The surface in question was the face of a β-sheet on the small ribosomal subunit protein bS6, together with the loops beside it. Aliphatic and aromatic side chains lay across the strands, bordered by charged ones, and a three-helix minibinder covered them. Every structure and binding outcome here was computed by a model, and none was measured.

Target sequence: MRTYETVVILHPDLIGDELTAQIDKLKGYLEGEQAEILNIDNWGSRKLAYLVRKQPRGTFVLYIYQAPAAAIAEFERRLRIEDSVLKFQTVQLEKGYQAPAEPVAEESEEETASPVAETETAEGEATA

Starting binder: NEYERRFLRLKKEYIKELEKLIENGEDEEFKEVLRDYIEMIEKLKPERSFAIMYLIMATLQPQ

Predicted starting complex, target first:
Amino acid sequence: MRTYETVVILHPDLIGDELTAQIDKLKGYLEGEQAEILNIDNWGSRKLAYLVRKQPRGTFVLYIYQAPAAAIAEFERRLRIEDSVLKFQTVQLEKGYQAPAEPVAEESEEETASPVAETETAEGEATA
Amino acid sequence: NEYERRFLRLKKEYIKELEKLIENGEDEEFKEVLRDYIEMIEKLKPERSFAIMYLIMATLQPQ
């Protein structure tokens, strides 16, 4: 069991009850993989600097959870199938997670999500 | 703490990069979004992972 954080960008047309239902659906995917949910943060709908899957906006939602490593592959497989999920990023928290007194987005990692283009996503290293 | 130091350094570097894009940009709507990204990153604390900063910066890649 290790601690992970997954950030998802959801389709901007999901609002109100539909957004809540989708957030809960993804939570259910994690729980179905034996994950223990530590926190879920909704950062709200925001404009995007460049289009993501042709959308100019997206809703940022953060999931912090403990799960076996095998759960990550299955969770991300489901995320890739979800039409409402525009983009996602998972990072392992090496130091663990302390529940905040108030909701705050946070991230930590060094080995899995590097600033170099290591995945199929277009996060190329354009800086000198 | 080395982790905290790396987190704070990356945060500062990303904010500086965003500020450069704002300073050099001509499109006011684009710059407004980058200011929102700076605000999002500024709220991040070292107790968190790097995932949201990585995701934000990944959306800055031209397609």

In the starting model, binder helix 2 ran along the target from Trp43 to Tyr50, while helix 3 lay over the target's Val7, Ile9, Phe60 and Val91. Each mutant was built on the best binder so far, called the working design, and compared with it.

By the model's reckoning, the first mutant, p.Tyr3His, p.Glu4Leu and p.Ile52Leu, was a far stronger binder than the start, and it became the working design. In helix 3, Ile52 had touched the target's Trp43 and Leu62. As the pose shifted, Leu52 kept Trp43 and reached Val7 and Phe60 instead of Leu62. Leucine branches farther from the backbone, which may have suited this hydrophobic patch. Neither new helix 1 residue made steady target contact, though their contribution could not be excluded.

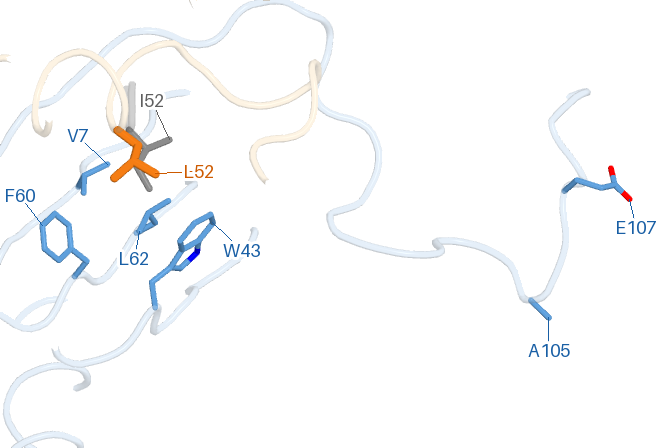
The p.Ile52Leu site, with the old side chain gray, the new one orange, and target residues including Val7, Trp43, Phe60 and Leu62 blue. These views use one predicted model apiece and draw its polar contacts as dashes; some don't hold up in repeat predictions, and the text doesn't count them.

The binder bearing p.Lys43Leu, p.Glu47Gln, p.Ala51Leu and p.Leu55Ile was predicted to underperform the working design by a wide margin. In helix 3, Ala51 had rested against target Val91, whereas Leu51 spread across Glu5, Val7, Gln89 and their neighbors. Ile55 lost the target's Phe88 and Gln89, and binder Leu52 lost Phe60. Extra bulk at position 51 may have propped the helix away from the sheet.

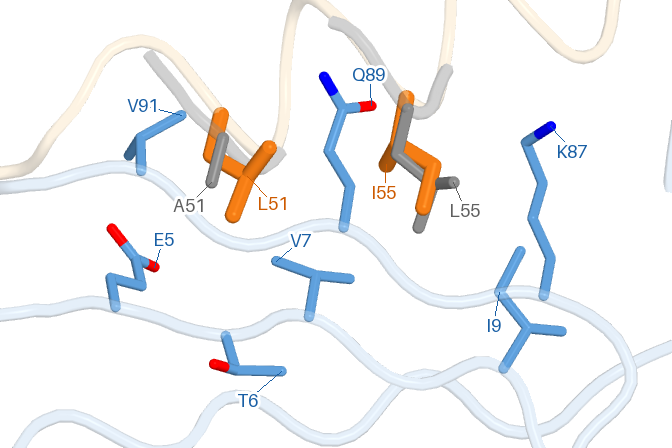
The p.Leu55Ile and p.Ala51Leu sites, with target Glu5, Val7, Ile9, Lys87, Gln89 and Val91.

The computed outcome for p.Glu32Arg, p.Glu47Asp and p.Pro62Ser was a loss. Near the binder's C-terminus, Pro62 had leaned on target Tyr50, which Ser62 only grazed, and binder Gln63 let go of Val52. Proline's nonpolar ring plausibly suited the aromatic neighbor better, although binder Leu60 picked up Tyr50. Positions 32 and 47 had little target contact before or after.

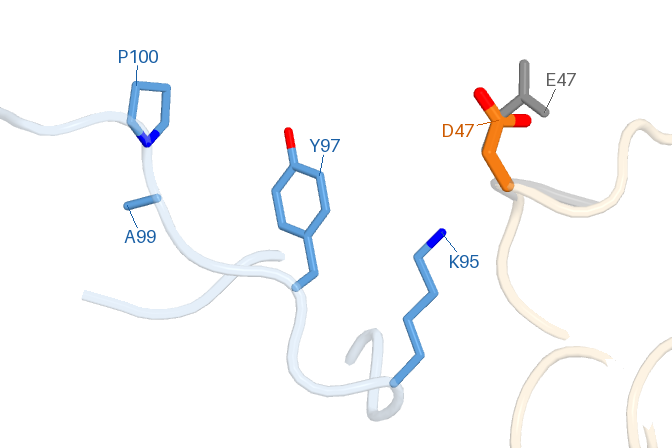
The p.Glu47Asp site, with target Lys95, Tyr97, Ala99 and Pro100.

Judged against the working design, the predicted hold of p.Asn1Gln, p.Met40Tyr and p.Lys45Ile was much looser. The model could not place this mutant reliably. Of the replaced residues, only Met40 in helix 2 had steadily touched the target, fitting against Trp43, Arg46 and Phe60. A rigid ring may have been awkward where flexible methionine could bend.

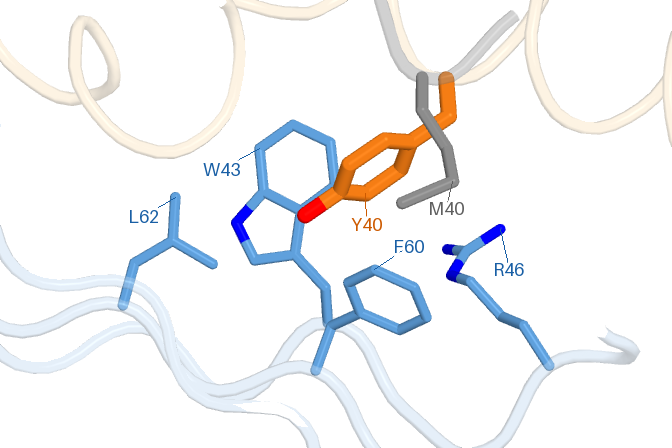
The p.Met40Tyr variant laid onto the earlier pose, with target Trp43, Arg46, Phe60 and Leu62.

Next came p.Asn1Ala, p.Tyr14Ser, p.Tyr37His and p.Arg48Tyr, flagged by the model as probably far looser. Binder Tyr37, in helix 2, had hydrogen-bonded to the backbone of target Ala49, and the shorter histidine did not. The loop residue Arg48 had formed salt bridges with target Glu5 and Asp41, which neutral tyrosine could not replace. Binder Phe50 and Ala51 gained backbone hydrogen bonds to Glu5, apparently too little compensation.

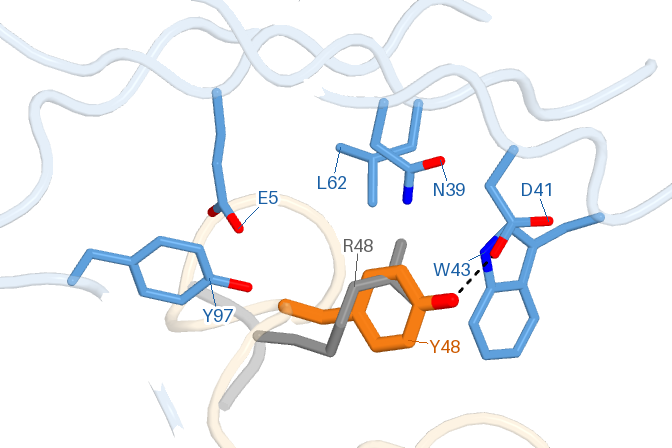
The p.Arg48Tyr site, with the old binder laid onto the new pose, near target Glu5, Asp41 and Tyr97.

The model rated p.Leu10Phe, p.Leu34Tyr, p.Leu52Ile and p.Leu60Arg a far weaker binder, and found no trustworthy pose. This mutant removed the leucine that had met target Val7, Trp43 and Phe60. Yet the starting design had docked with isoleucine there, so the other mutations, at positions with little or no target contact, may have disturbed the binder's own fold.

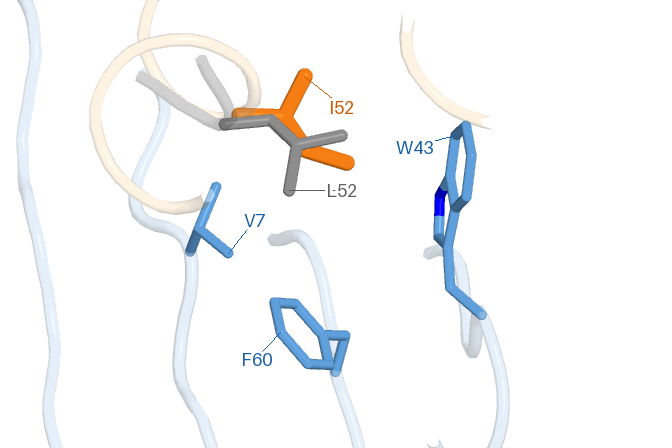
The p.Leu52Ile site, with target Val7, Trp43 and Phe60.

The binder bearing p.Asn1Ser, p.Leu8Arg, p.Pro46Gly and p.Ser49Gly outperformed the working design in the prediction and took its place. In the loop before helix 3, Gly49 gave up serine's side-chain hydrogen bond to target Glu5 and its contacts with Val91 and Leu93, but kept the backbone bond to Glu5. The pose shifted, and the backbones of binder Phe50 and Ala51 also bonded to Glu5. Binder Tyr37 added a bond to the target's Lys47 backbone, while Arg48 lost its salt bridges. The glycines may have let the start of helix 3 settle over Glu5, since exposed backbone NH groups pair well with a carboxylate.

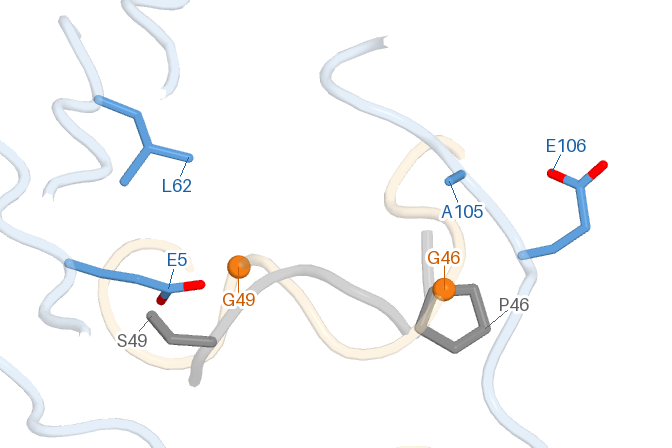
The p.Ser49Gly and p.Pro46Gly sites, with the old binder laid onto the new pose, near target Glu5, Leu62, Ala105 and Glu106.

For p.Phe50Leu, p.Ala51Gly and p.Leu55Phe, all in helix 3, the modelled result was a large loss. Leu50 kept the backbone bond to target Glu5, but Gly51 lost its own and only brushed Val7 and Val91, where alanine's methyl group had nestled. Phe55 added target Phe60 and Phe88 to leucine's contacts as the pose moved. Touching more residues did not guarantee a better fit.

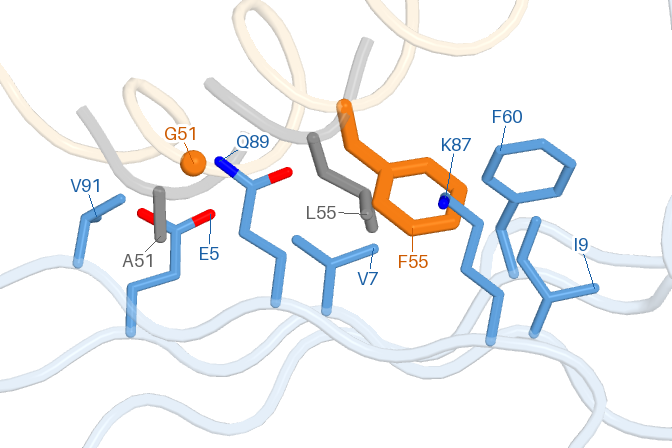
The p.Leu55Phe and p.Ala51Gly sites, with target Glu5, Val7, Ile9, Phe60, Lys87 and Val91.

With p.Arg6Thr, p.Tyr37Gln, p.Met40Tyr and p.Pro62Leu, the computed grip was much looser, and no dependable pose emerged. Every replaced residue had engaged the target: Arg6 through a salt bridge to Glu94, Tyr37 through bonds to the Lys47 and Ala49 backbone, Met40 against Trp43, Arg46 and Phe60, and Pro62 against Tyr50. Tyrosine at position 40 had again accompanied a lost pose, but the blame could not be divided.

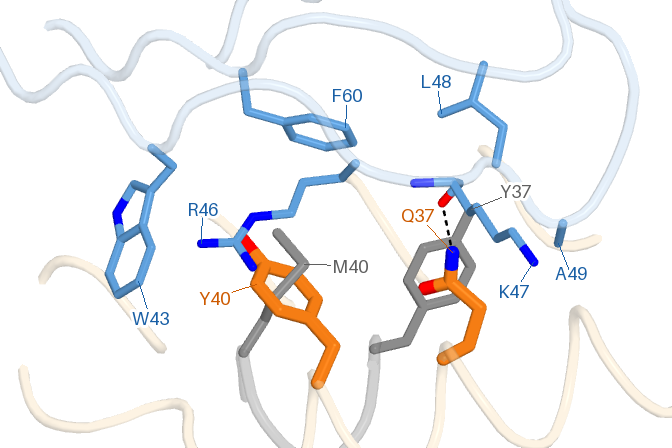
The p.Met40Tyr and p.Tyr37Gln sites, with target Trp43, Arg46, Lys47, Ala49 and Phe60.

The model flagged p.Arg5His, p.Leu34Ile, p.Lys45Arg and p.Ala51Gly as probably looser than the working design. Gly51 kept its backbone bond to target Glu5 this time, but again lacked alanine's snug contact with Val7 and Val91. The pose shifted, and binder Tyr37 lost its bond to Lys47. The other mutated positions scarcely met the target, so the missing methyl group, with glycine's poor helix propensity, was a reasonable suspect.

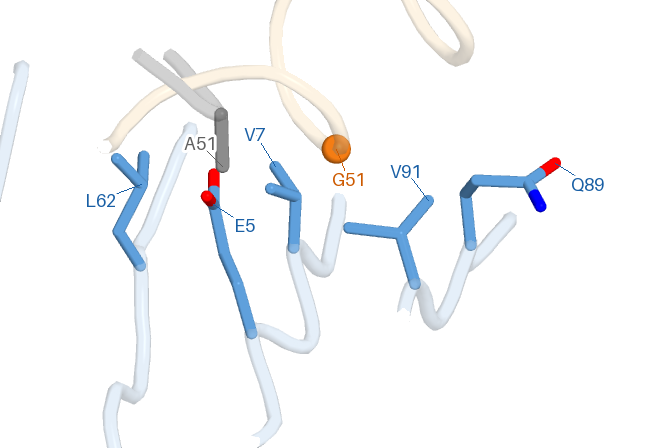
The p.Ala51Gly site, with target Glu5, Val7, Gln89 and Val91.

By the model's estimate, p.His3Arg, p.Asp36Trp, p.Glu47His and p.Gln61Ile made a far weaker binder, one it could not dock with confidence. Asp36 in helix 2 had formed a salt bridge with target Arg46, while the other replaced residues had only skimmed the surface. Exchanging that charge partner for a bulky, neutral ring seemed the likeliest cost.

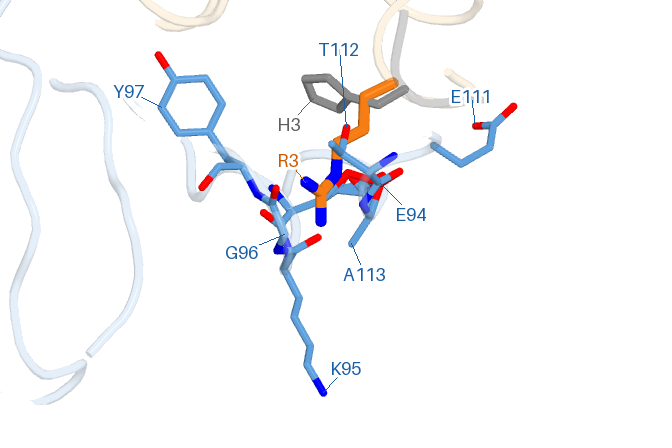
The p.His3Arg variant laid onto the earlier pose, with target Glu94, Lys95 and Tyr97.

The mutant carrying p.His3Asn, p.Met40Trp and p.Leu55Trp was expected to fall well short of the working design. Asn3 gained a hydrogen bond to the backbone of target Glu94, and Trp40 kept methionine's partners. Trp55, however, traded the target's Val7 and Lys87 for Leu48 and Phe60. Binder Lys43, Tyr54 and Pro62 also lost contacts, suggesting that the large rings crowded the interface.

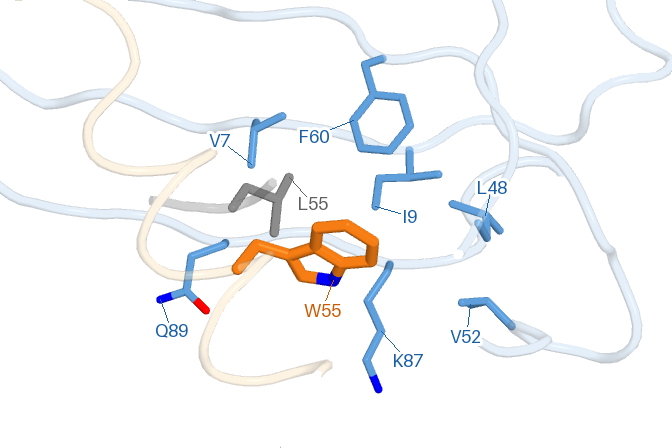
The p.Leu55Trp site, with target Val7, Ile9, Leu48, Phe60, Lys87 and Gln89.

The predicted outcome for p.Ser1His, p.Glu2Asn, p.Arg48Met and p.Leu55Trp was a heavy loss. Met48 kept arginine's contact with target Ile64 but lost Pro100 and the hydrogen bond to Tyr97. Trp55 exchanged target Gln89 for Phe60, and in the shifted pose binder Tyr37 lost its bond to Lys47. Either the lost polar group or the oversized ring could have been responsible.

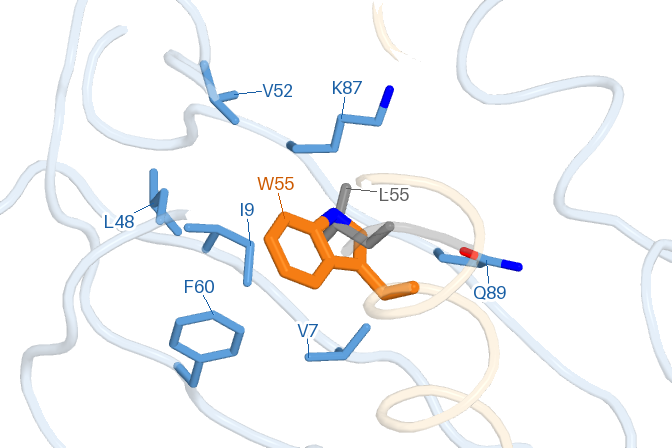
The p.Leu55Trp site in this mutant, with target Val7, Ile9, Phe60, Lys87 and Gln89.

Against the working design, the modelled hold of p.Gly25Ser, p.Phe30Tyr, p.Glu47Gly and p.Thr59Leu was firmer, and all these mutations were carried forward. In helix 3, Thr59 had contacted only target Lys87, while Leu59 also reached Ile9 and Phe60. A longer nonpolar side chain plausibly covered more of the hydrophobic patch, though it was not tested alone. Binder Tyr30 kept target Ala49 but lost Tyr50, and positions 25 and 47 remained peripheral.

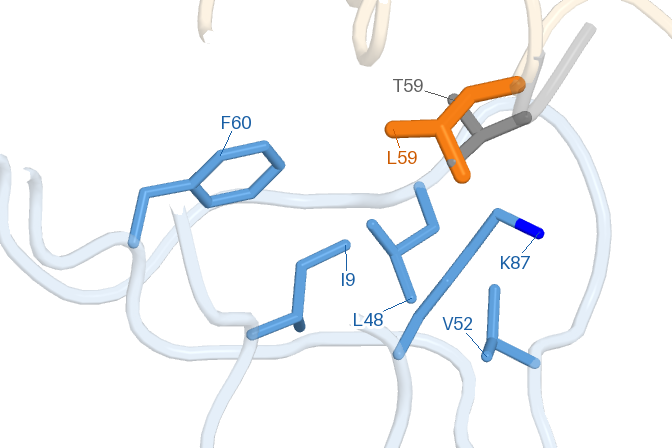
The p.Thr59Leu site, with target Ile9, Phe60 and Lys87.

The combination of p.Leu34Phe, p.Leu44His and p.Leu55Met was flagged as probably much looser. The loop residue Leu44 had lain against target Trp43, which the more polar histidine only brushed. Met55 swapped target Phe60 for Phe88, and binder Leu52 lost Phe60 too. Thinner nonpolar cover over both aromatic residues may explain the result.

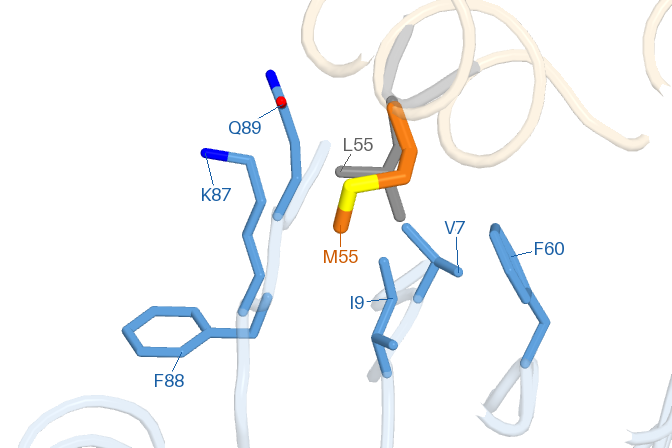
The p.Leu55Met site, with target Val7, Ile9, Phe60, Lys87 and Phe88.

The model judged p.Glu32Arg, p.Leu44Val, p.Leu52Glu and p.Leu60Met a far weaker binder, and could not settle on a pose. Binder Leu52 had sat against target Trp43 and Phe60, where a glutamate would be expected to pay dearly for burying its charge. Valine also shortened the side chain at position 44, another of Trp43's partners.

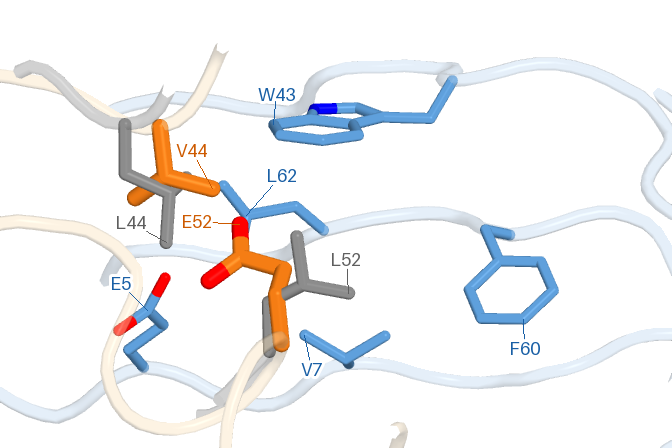
The p.Leu52Glu and p.Leu44Val sites, with target Val7, Trp43, Phe60 and Leu62.

The binder bearing p.Lys12Ile, p.Lys43Met, p.Leu44Ala and p.Gln63Met was predicted to underperform the working design. Binder Met43 kept lysine's contact with target Trp43, but Ala44 hardly reached that ring. At the C-terminus, Gln63 had touched target Leu51 and Val52 and hydrogen-bonded to Lys87, whereas Met63 merely grazed Leu51. Both losses could have contributed.

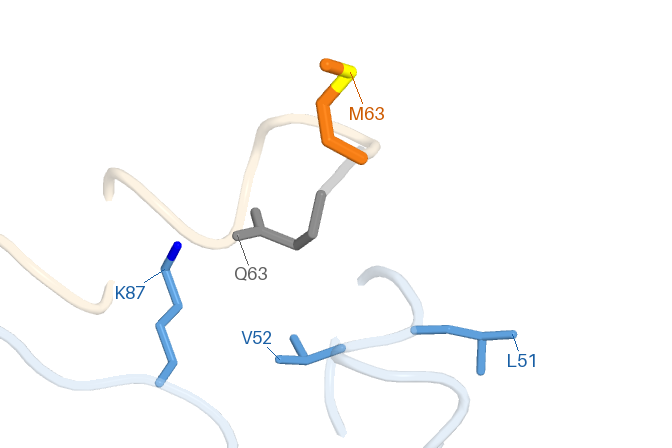
The p.Gln63Met site, with target Leu51, Val52 and Lys87.

The best design overall was therefore the one that acquired p.Thr59Leu and its companions. It was predicted to bind far better than the start, with a confidently modelled interface.

Final binder: SEHLRRFRRLKKEYIKELEKLIENSEDEEYKEVLRDYIEMIEKLKGGRGFALMYLIMALLQPQ

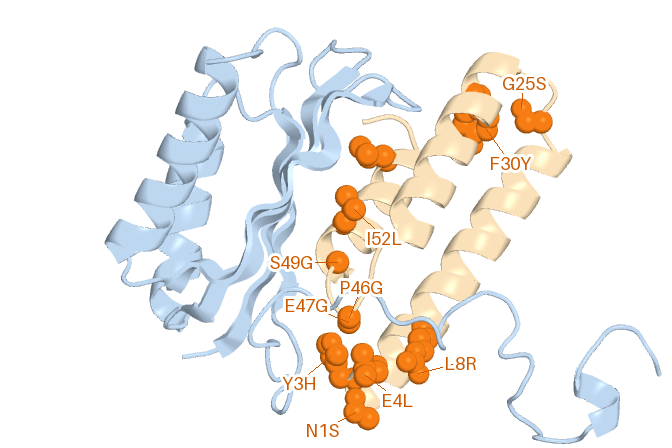
The final complex, with the target pale blue, the binder pale orange, and side chains that differ from the start as orange spheres.

Mutations always came in groups, so the lessons for single positions were inferences. At the center, the predictions favored medium-sized nonpolar side chains over the target's Val7, Ile9, Trp43 and Phe60: leucine at binder positions 44, 52, 55 and 59, and methionine at 40. Position 51 appeared to need alanine against target Val7 and Val91, since mutants with either glycine or leucine fared worse.

Around that center, the predictions favored a glycine-rich loop leading into helix 3, with the backbone of binder residues 49 to 51 bonded to target Glu5. They also favored keeping binder Asp36 for target Arg46, Tyr37 for the Lys47 and Ala49 backbone, and Arg48 beside Tyr97, with Pro62 and Gln63 against the loop from Tyr50 to Val52. The changes to avoid, on this evidence, were aromatic rings at binder positions 40 and 55, a charge at 52, a smaller or more polar residue at 44, and the removal of those polar partners at the rim.